# Single mutations at the interface of a minibinder and a cobalamin binding protein

The target is a cobalamin binding protein from Armatimonadota, or possibly one domain of it: MYTYDMMEEMSECTVLSCPAQFSRLSAEAKLFQSLSDATRLAILKALVVRPLRVVDLCALTGRAQPNVSAHLACLRDSGLVIGKPKGRETYYAIAEPEMIAALKATERVVSKVGHRICGCPLLPLLEQ

The starting design is a 77-residue minibinder: YSEEDREIAYEIMWILNVDQEDVDWALEQIREFLDAGNDDKGFLYFYLTALLSYIEINGDESEEMKELIREIEERLQ

Co-folded model of the target and the binder:
Amino acid sequence: MYTYDMMEEMSECTVLSCPAQFSRLSAEAKLFQSLSDATRLAILKALVVRPLRVVDLCALTGRAQPNVSAHLACLRDSGLVIGKPKGRETYYAIAEPEMIAALKATERVVSKVGHRICGCPLLPLLEQ
Amino acid sequence: YSEEDREIAYEIMWILNVDQEDVDWALEQIREFLDAGNDDKGFLYFYLTALLSYIEINGDESEEMKELIREIEERLQ
């Protein structure tokens, strides 16, 4: 466990000034942080199955279009989804094939220890 | 893998799950990927998902799709 002082030192590093291993850890941590929002994760998992329009994602998640569109912008800016126009609509799809494998691997882990994860008092509950 | 590899994979998914204009070409591309001995799990899962989604959308599968799915599943073991 890093101390508070060590964590502050790491937070002051830029990518250009940090050792390569800290750079990669920062990117990996950001990736998992981006997936921790329940709505954004649901969107990403739906797109793993097939390309979908915003209206389809609104129906699947039960969220309003501005909320879904903001999550898609985040996922697109992160390089995790791409958009392709078809007619007046845009279809969104997974951009990185390896993300599918990664999500499958996390699902396998959750199938083994999900009850312990959900029961852990130290992990905050995700809002629906 | 290269940007070209991603573009081909994306086009296959697009054909199978959205346009469905040239499904035979898409299946040939997956066959060529497998016959070349590619073991990249990202692409294997990507193609498996696209094939299964096609079957879900259309409610039917050809013998070629069955064989592709079986071969991909074997490589993922």
């Amino acid at each position: 466990m890093y101390t508070y002082d060590m964590m502050e030192e790491m937070s002051e590093c830029t990518v250009l000034s940090c050792p390569a291993q800290f750079s990669r850890l920062s990117a990996e941590a950001k990736l998992f942080q981006s997936l921790s929002d329940a709505t954004r994760l649901a969107i990403l998992k739906a797109l793993v199955v097939r390309p979908l329009r915003v209206v389809d994602l609104c129906a699947l998640t039960g969220r309003a279009q501005p909320n879904v569109s903001a999550h898609l912008a985040c996922l697109r800016d992160s390089g995790l989804v791409i958009g392709k126009p078809k007619g007046r609509e845009t279809y969104y799809a997974i951009a990185e094939p390896e993300m599918i494998a990664a999500l499958k691997a996390t699902e396998r882990v959750v199938s083994k220890v999900g009850h312990r994860i959900c029961g852990c008092p130290l992990l905050p509950l995700l809002e629906q | 893998y290269s940007e070209e590899d991603r573009e081909i994979a994306y086009e296959i998914m697009w054909i199978l799950n959205v346009d469905q204009e040239d499904v035979d070409w898409a299946l040939e591309q997956i066959r060529e990927f497998l016959d070349a001995g590619n073991d990249d799990k990202g692409f294997l899962y990507f193609y498996l998902t696209a094939l299964l989604s096609y079957i879900e959308i259309n409610g039917d599968e050809s013998e070629e799709m069955k064989e592709l799915i079986r071969e991909i599943e074997e490589r993922l073991q």

The site combines nonpolar target residues, including Val49, Pro51, Ile82, Pro97 and Ile100, with charged ones such as Arg50, Lys84, Lys86, Glu96 and Lys104. Binder helix 1 lies across Pro51 and the target strands carrying Ile82, Lys84 and Tyr91. Binder helix 3 meets Val49, Arg50 and the target helix that includes Pro97 and Lys104.

All structures and outcomes described here are computational predictions, not experimental measurements. Each variant carries one mutation and is compared with the template, the best design up to that point.

## 1. E56D

The E56D mutation in helix 3 leaves predicted binding essentially unchanged. Glu56 forms a salt bridge with the target's Arg50, and aspartate keeps it despite being one methylene shorter. The pairing appears to tolerate either length, and the starting design remains the template.

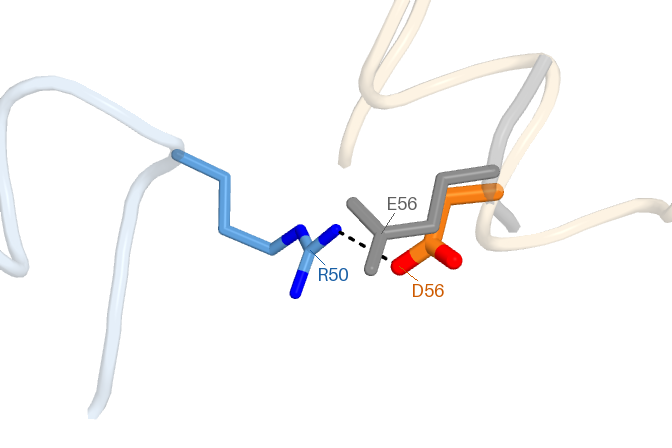
E56D beside target Arg50, with the old side chain in gray, the new one in orange and the target in blue. Dashes in these pictures mark polar contacts in a single prediction; only those that persist from model to model count as bonds in the text.

## 2. W14L

The W14L variant is a poorer predicted binder. In the template, Trp14 of helix 1 rests against the target's Pro51, Lys84 and Tyr91. With leucine, the binder cannot be placed reliably, so its new contacts are unknown. A small branched side chain may be unable to cover the surface that the flat indole spans.

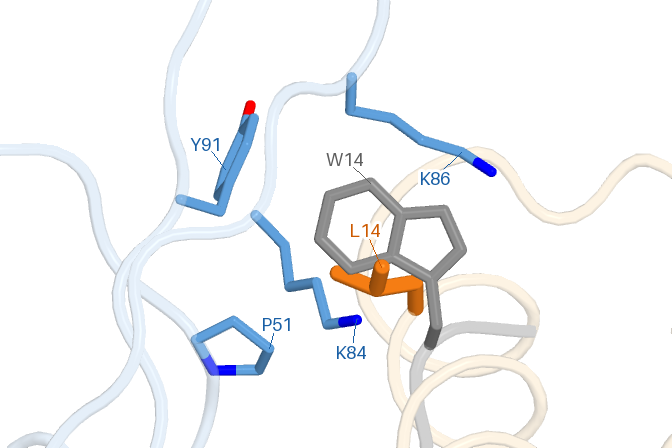
W14L with target residues Pro51, Lys84, Lys86 and Tyr91.

## 3. S53F

The calculation disfavors S53F in helix 3. Ser53 hydrogen-bonds to the target's Arg50, whereas the phenylalanine variant yields no dependable binding geometry. Loss of the hydroxyl and crowding by the ring are both plausible causes, and this mutation cannot separate them.

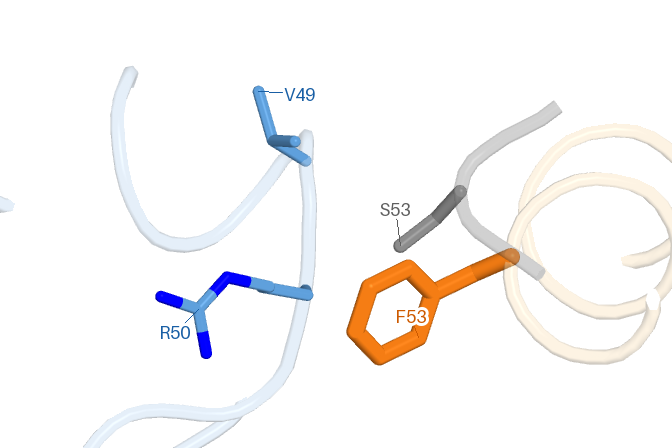
S53F next to Val49 and Arg50 of the target.

## 4. W14F

With W14F, the modelled interface is about as good as before, and the template stands. Phe14 preserves tryptophan's packing against target Pro51, Lys84 and Tyr91 and adds Ala93. Elsewhere, binder Arg6 gains contact with target Pro97, while binder Val18 loses target Lys86. Taken with the leucine result, this suggests that position 14 needs an aromatic face, though not necessarily an indole.

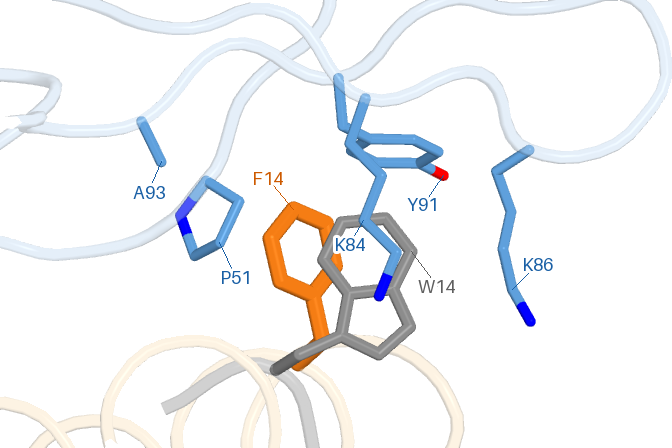
W14F among target residues Pro51, Lys84, Lys86, Tyr91 and Ala93.

## 5. Q20G

Q20G, in the loop after helix 1, is neutral in the calculation and is not retained. Neither residue makes a persistent target contact. The salt bridge from binder Asp19 to target Lys86 disappears, binder Ser53 switches its hydrogen bond from target Arg50 to the Val49 backbone, and binder Arg6 gains target Pro97. These changes seem either minor or mutually compensating.

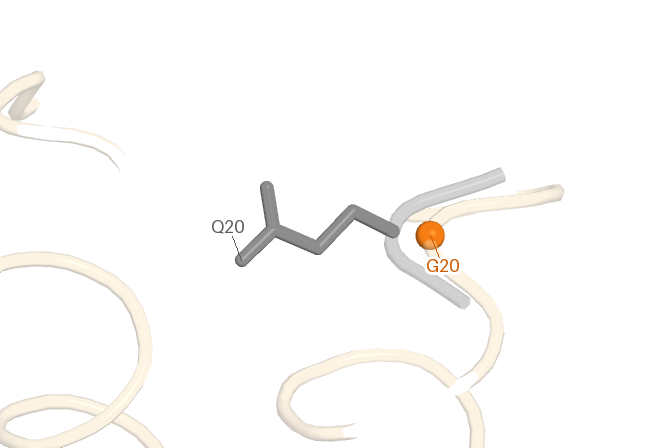
Q20G, with no target residue near enough to be drawn.

## 6. T49Y

The modelled interface improves greatly with T49Y, and this variant becomes the template. On binder helix 3, Thr49 packs only against the target's Val49. Tyrosine keeps that contact, extends to target Val48 and Ile100, and hydrogen-bonds to Lys104. Nearby, binder Ser53 gains a hydrogen bond to the target's Val49 backbone and packing against Arg50. Tyrosine probably suits this location because its ring covers a nonpolar patch between two target helices while its hydroxyl reaches a polar partner.

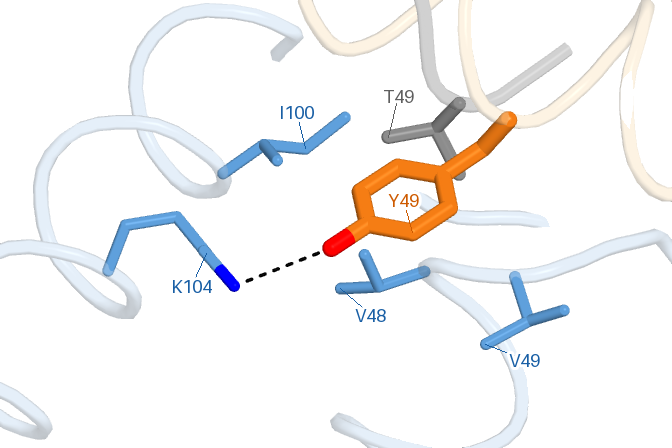
T49Y with Val48, Val49, Ile100 and Lys104 of the target.

## 7. Y1H

Y1H makes no appreciable difference to predicted binding, so tyrosine stays. In the current template, the N-terminal Tyr1 hydrogen-bonds to target Glu96, while histidine finds no lasting partner. A bond at a chain end may contribute little because the residue is mobile and water competes for it.

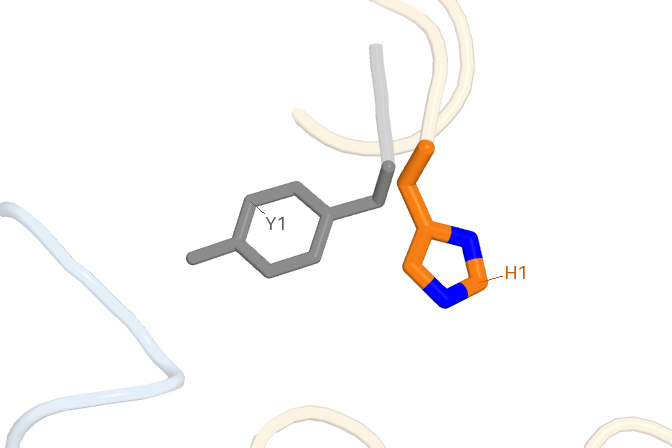
Y1H, with the old binder laid onto the new pose and no target residue close enough to show.

## 8. V18A

V18A is predicted to destabilize the complex severely. Val18, on helix 1, sits against target Pro51, Lys86 and Tyr91, and the alanine variant has no trustworthy docked arrangement. Such a large effect from removing two methyl groups suggests that valine fills an important space beside binder Trp14, which shares these partners.

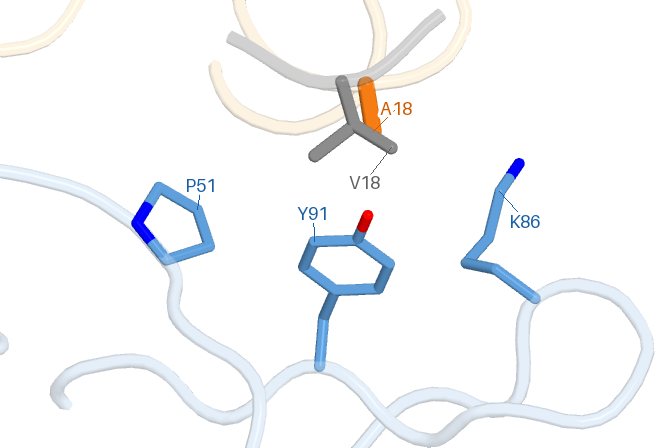
V18A facing target Pro51, Lys86 and Tyr91.

## 9. Y10D

The modelled interface deteriorates with Y10D in helix 1. Tyr10 lies against target Ile82 and hydrogen-bonds to the Ile94 backbone, but aspartate keeps only the Ile82 contact. The binder also shifts: its Trp14 leaves target Lys86 and gains Ile82, Gly83 and Tyr92, while its Met13 and Val18 lose target Pro51. The missing bond, a charge beside a nonpolar residue and the shift could all contribute.

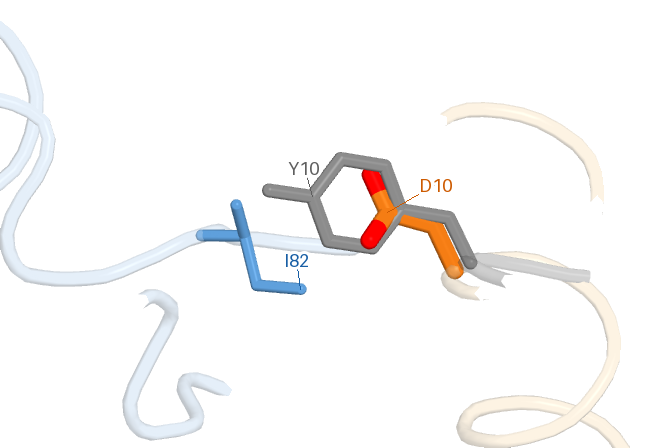
Y10D near target Ile82, with the old binder superposed on the new pose.

## 10. I57M

The calculation is indifferent to I57M in helix 3, and the template is kept. Isoleucine and methionine each only graze the target's Arg50, so exchanging a branched side chain for a flexible one probably changes little at this edge of the site.

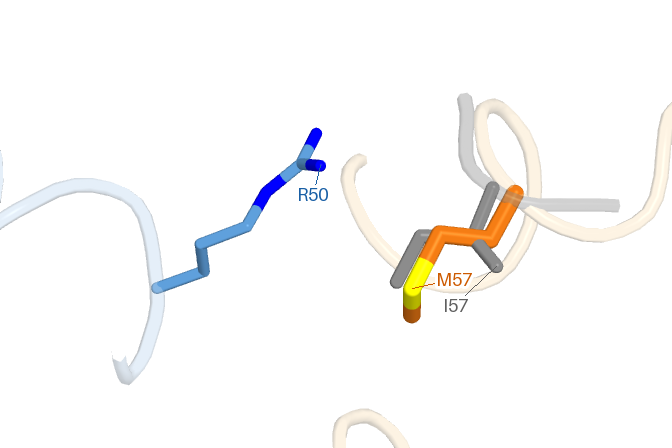
I57M alongside target Arg50.

## 11. F43R

The F43R variant is a comparable predicted binder and is not carried forward. Phe43 of helix 3 contacts target Pro97, whereas arginine has no consistent partner. The binder repositions, its Trp14 trading target Lys86 for Ile82, Gly83 and Tyr92. Binder Tyr1 loses its bond to target Glu96, and binder Met13 loses target Pro51. The phenyl ring appears dispensable, although the new packing may mask its loss.

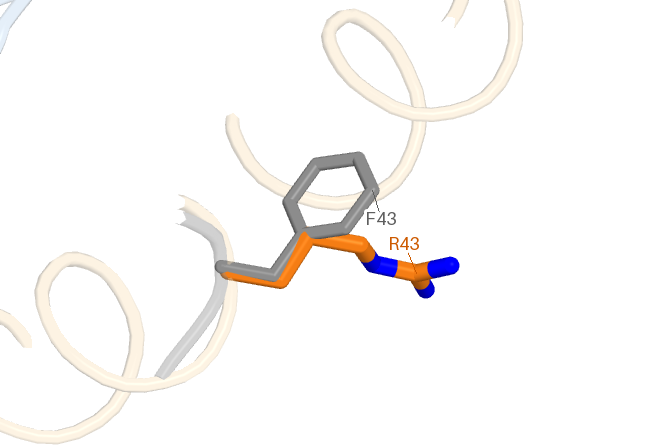
F43R, with the old binder overlaid on the new pose and no target residue within drawing range.

## 12. M13Q

M13Q gives a better predicted binder and joins T49Y in the template. Met13, on helix 1, packs against target Pro51 and Ala93, while glutamine retains only Pro51. The contacts therefore do not explain the gain. One possibility is that a polar amide is better accommodated if this position is partly exposed to water.

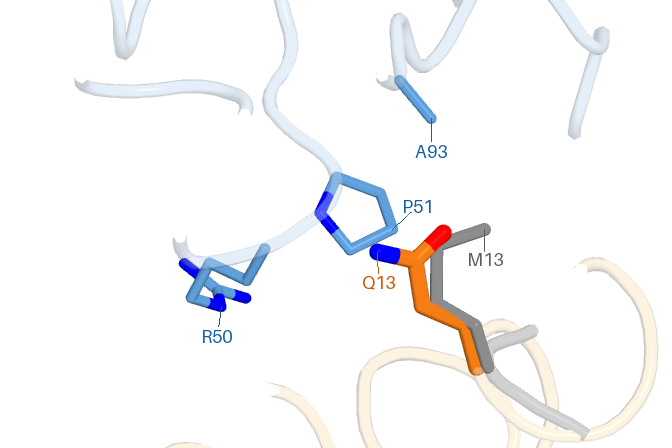
M13Q with target residues Arg50, Pro51 and Ala93.

## 13. D19K

The charge reversal D19K, on helix 1, is disfavored by the calculation. Asp19 makes only glancing contact with target Lys86 in this template, and lysine makes no stable contact. Repulsion between the two lysines is a reasonable inference, since charges interact without touching. It would also explain why merely losing the salt bridge in Q20G is tolerated.

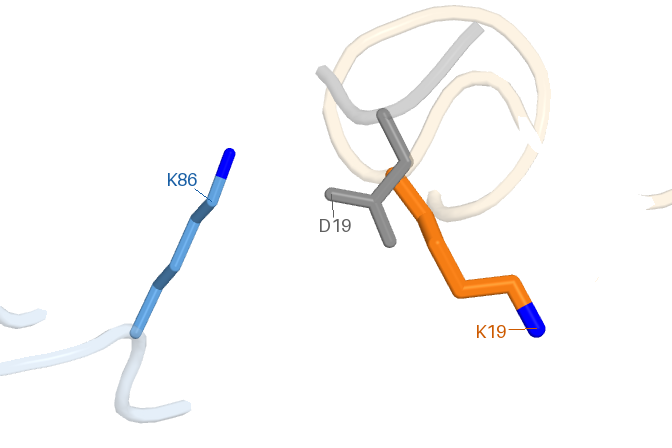
D19K near Lys86 of the target.

## 14. D40E

Predicted binding holds level with the loop mutation D40E, and aspartate is kept. Asp40 lies close to the similarly charged Glu98 of the target, and Glu40 just brushes that residue. Because the negative charge remains, this variant does not show whether removing it would help.

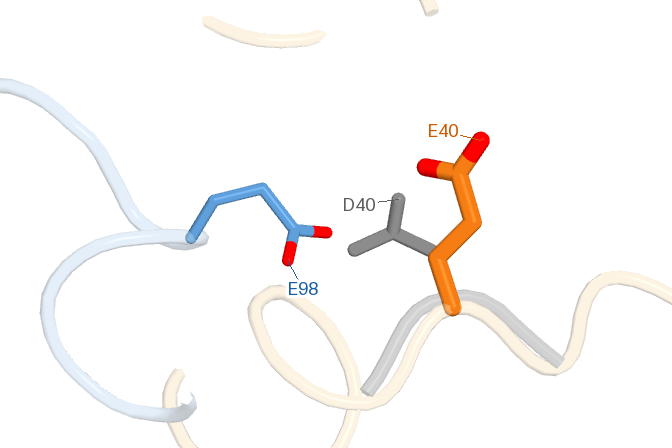
D40E beside target Glu98.

## 15. F46M

F46M is predicted to stabilize the complex and enters the template alongside T49Y and M13Q. Both side chains pack from helix 3 against target Ile100, and the only other change is that binder Tyr45 loses contact with target Ala101. No new contact accounts for the improvement, though flexible methionine may fit against the isoleucine more comfortably than a rigid ring.

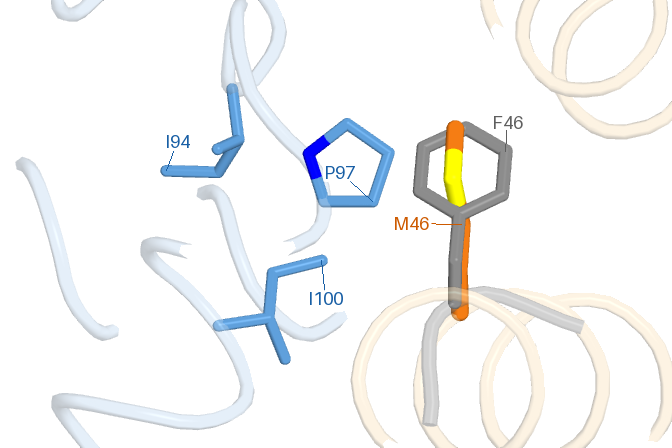
F46M with Ile94, Pro97 and Ile100 of the target.

## 16. G42L

G42L produces a much poorer predicted binder. Gly42, on helix 3, lightly touches target Pro97, Ile100 and Ala101, whereas leucine packs against Pro97 and Glu98. Binder Arg6 and Tyr10 gain hydrogen bonds to the target backbone at Ala95 and Ile94, respectively, and Tyr10 reaches Pro97. Binder Tyr1, however, loses its interactions with target Glu96, Pro97 and Glu98. Glycine probably permits a close approach of the two helices that leucine obstructs, outweighing the added contacts.

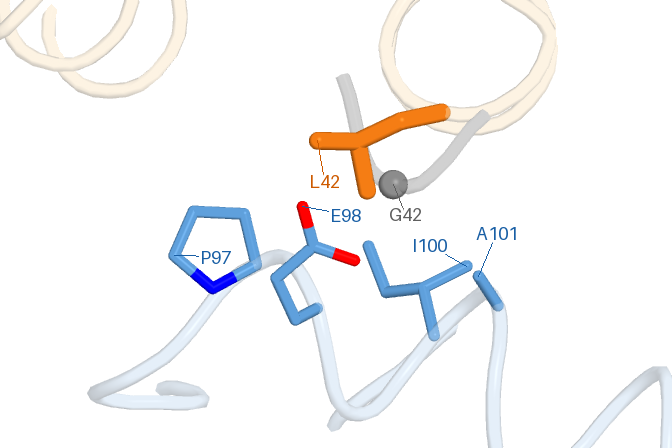
G42L against target Pro97, Glu98, Ile100 and Ala101.

## 17. D60Y

D60Y is neither favored nor disfavored by the calculation, leaving the template as it is. Neither aspartate nor tyrosine engages the target steadily from this loop after helix 3. An added aromatic ring apparently offers nothing without a surface to rest on.

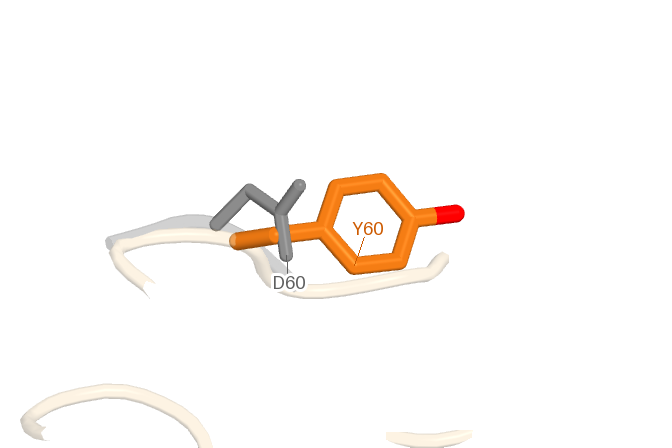
D60Y, with no target residue close enough to appear.

## The final design and the preferences of the site

The best design overall carries T49Y, M13Q and F46M: YSEEDREIAYEIQWILNVDQEDVDWALEQIREFLDAGNDDKGFLYMYLYALLSYIEINGDESEEMKELIREIEERLQ

It is a far better predicted binder than the starting design, and its interface is modelled with confidence.

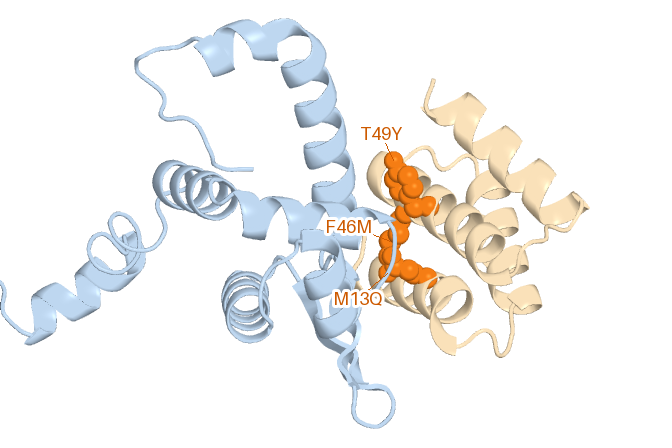
The whole final complex, with the target in pale blue, the binder in pale orange and the side chains that differ from the start as orange spheres.

On binder helix 1, the predictions favor an aromatic residue at position 14 and valine at 18, which together cover target Pro51, Lys84, Lys86 and Tyr91. They prefer tyrosine to aspartate at position 10, where it contacts target Ile82 and hydrogen-bonds to the backbone, and glutamine to methionine at 13.

On helix 3, the largest computed gain comes from tyrosine at position 49, which combines packing against target Val48 and Val49 with a hydrogen bond to Lys104. Methionine is preferred to phenylalanine at 46, against target Ile100. Small residues are favored at 42 and 53: glycine opposite the target helix, and a hydrogen-bonding serine beside target Val49 and Arg50.

The predictions argue against bulky side chains at binder positions 42 and 53, smaller aliphatic replacements at 14 and 18, and a positive charge at 19 near target Lys86. Binder positions 1, 20, 40, 43, 56, 57 and 60 each tolerate the one substitution examined. Overall, the calculation favors side chains sized to the target's nonpolar patches, with polar groups placed to meet its backbone and neighboring basic residues.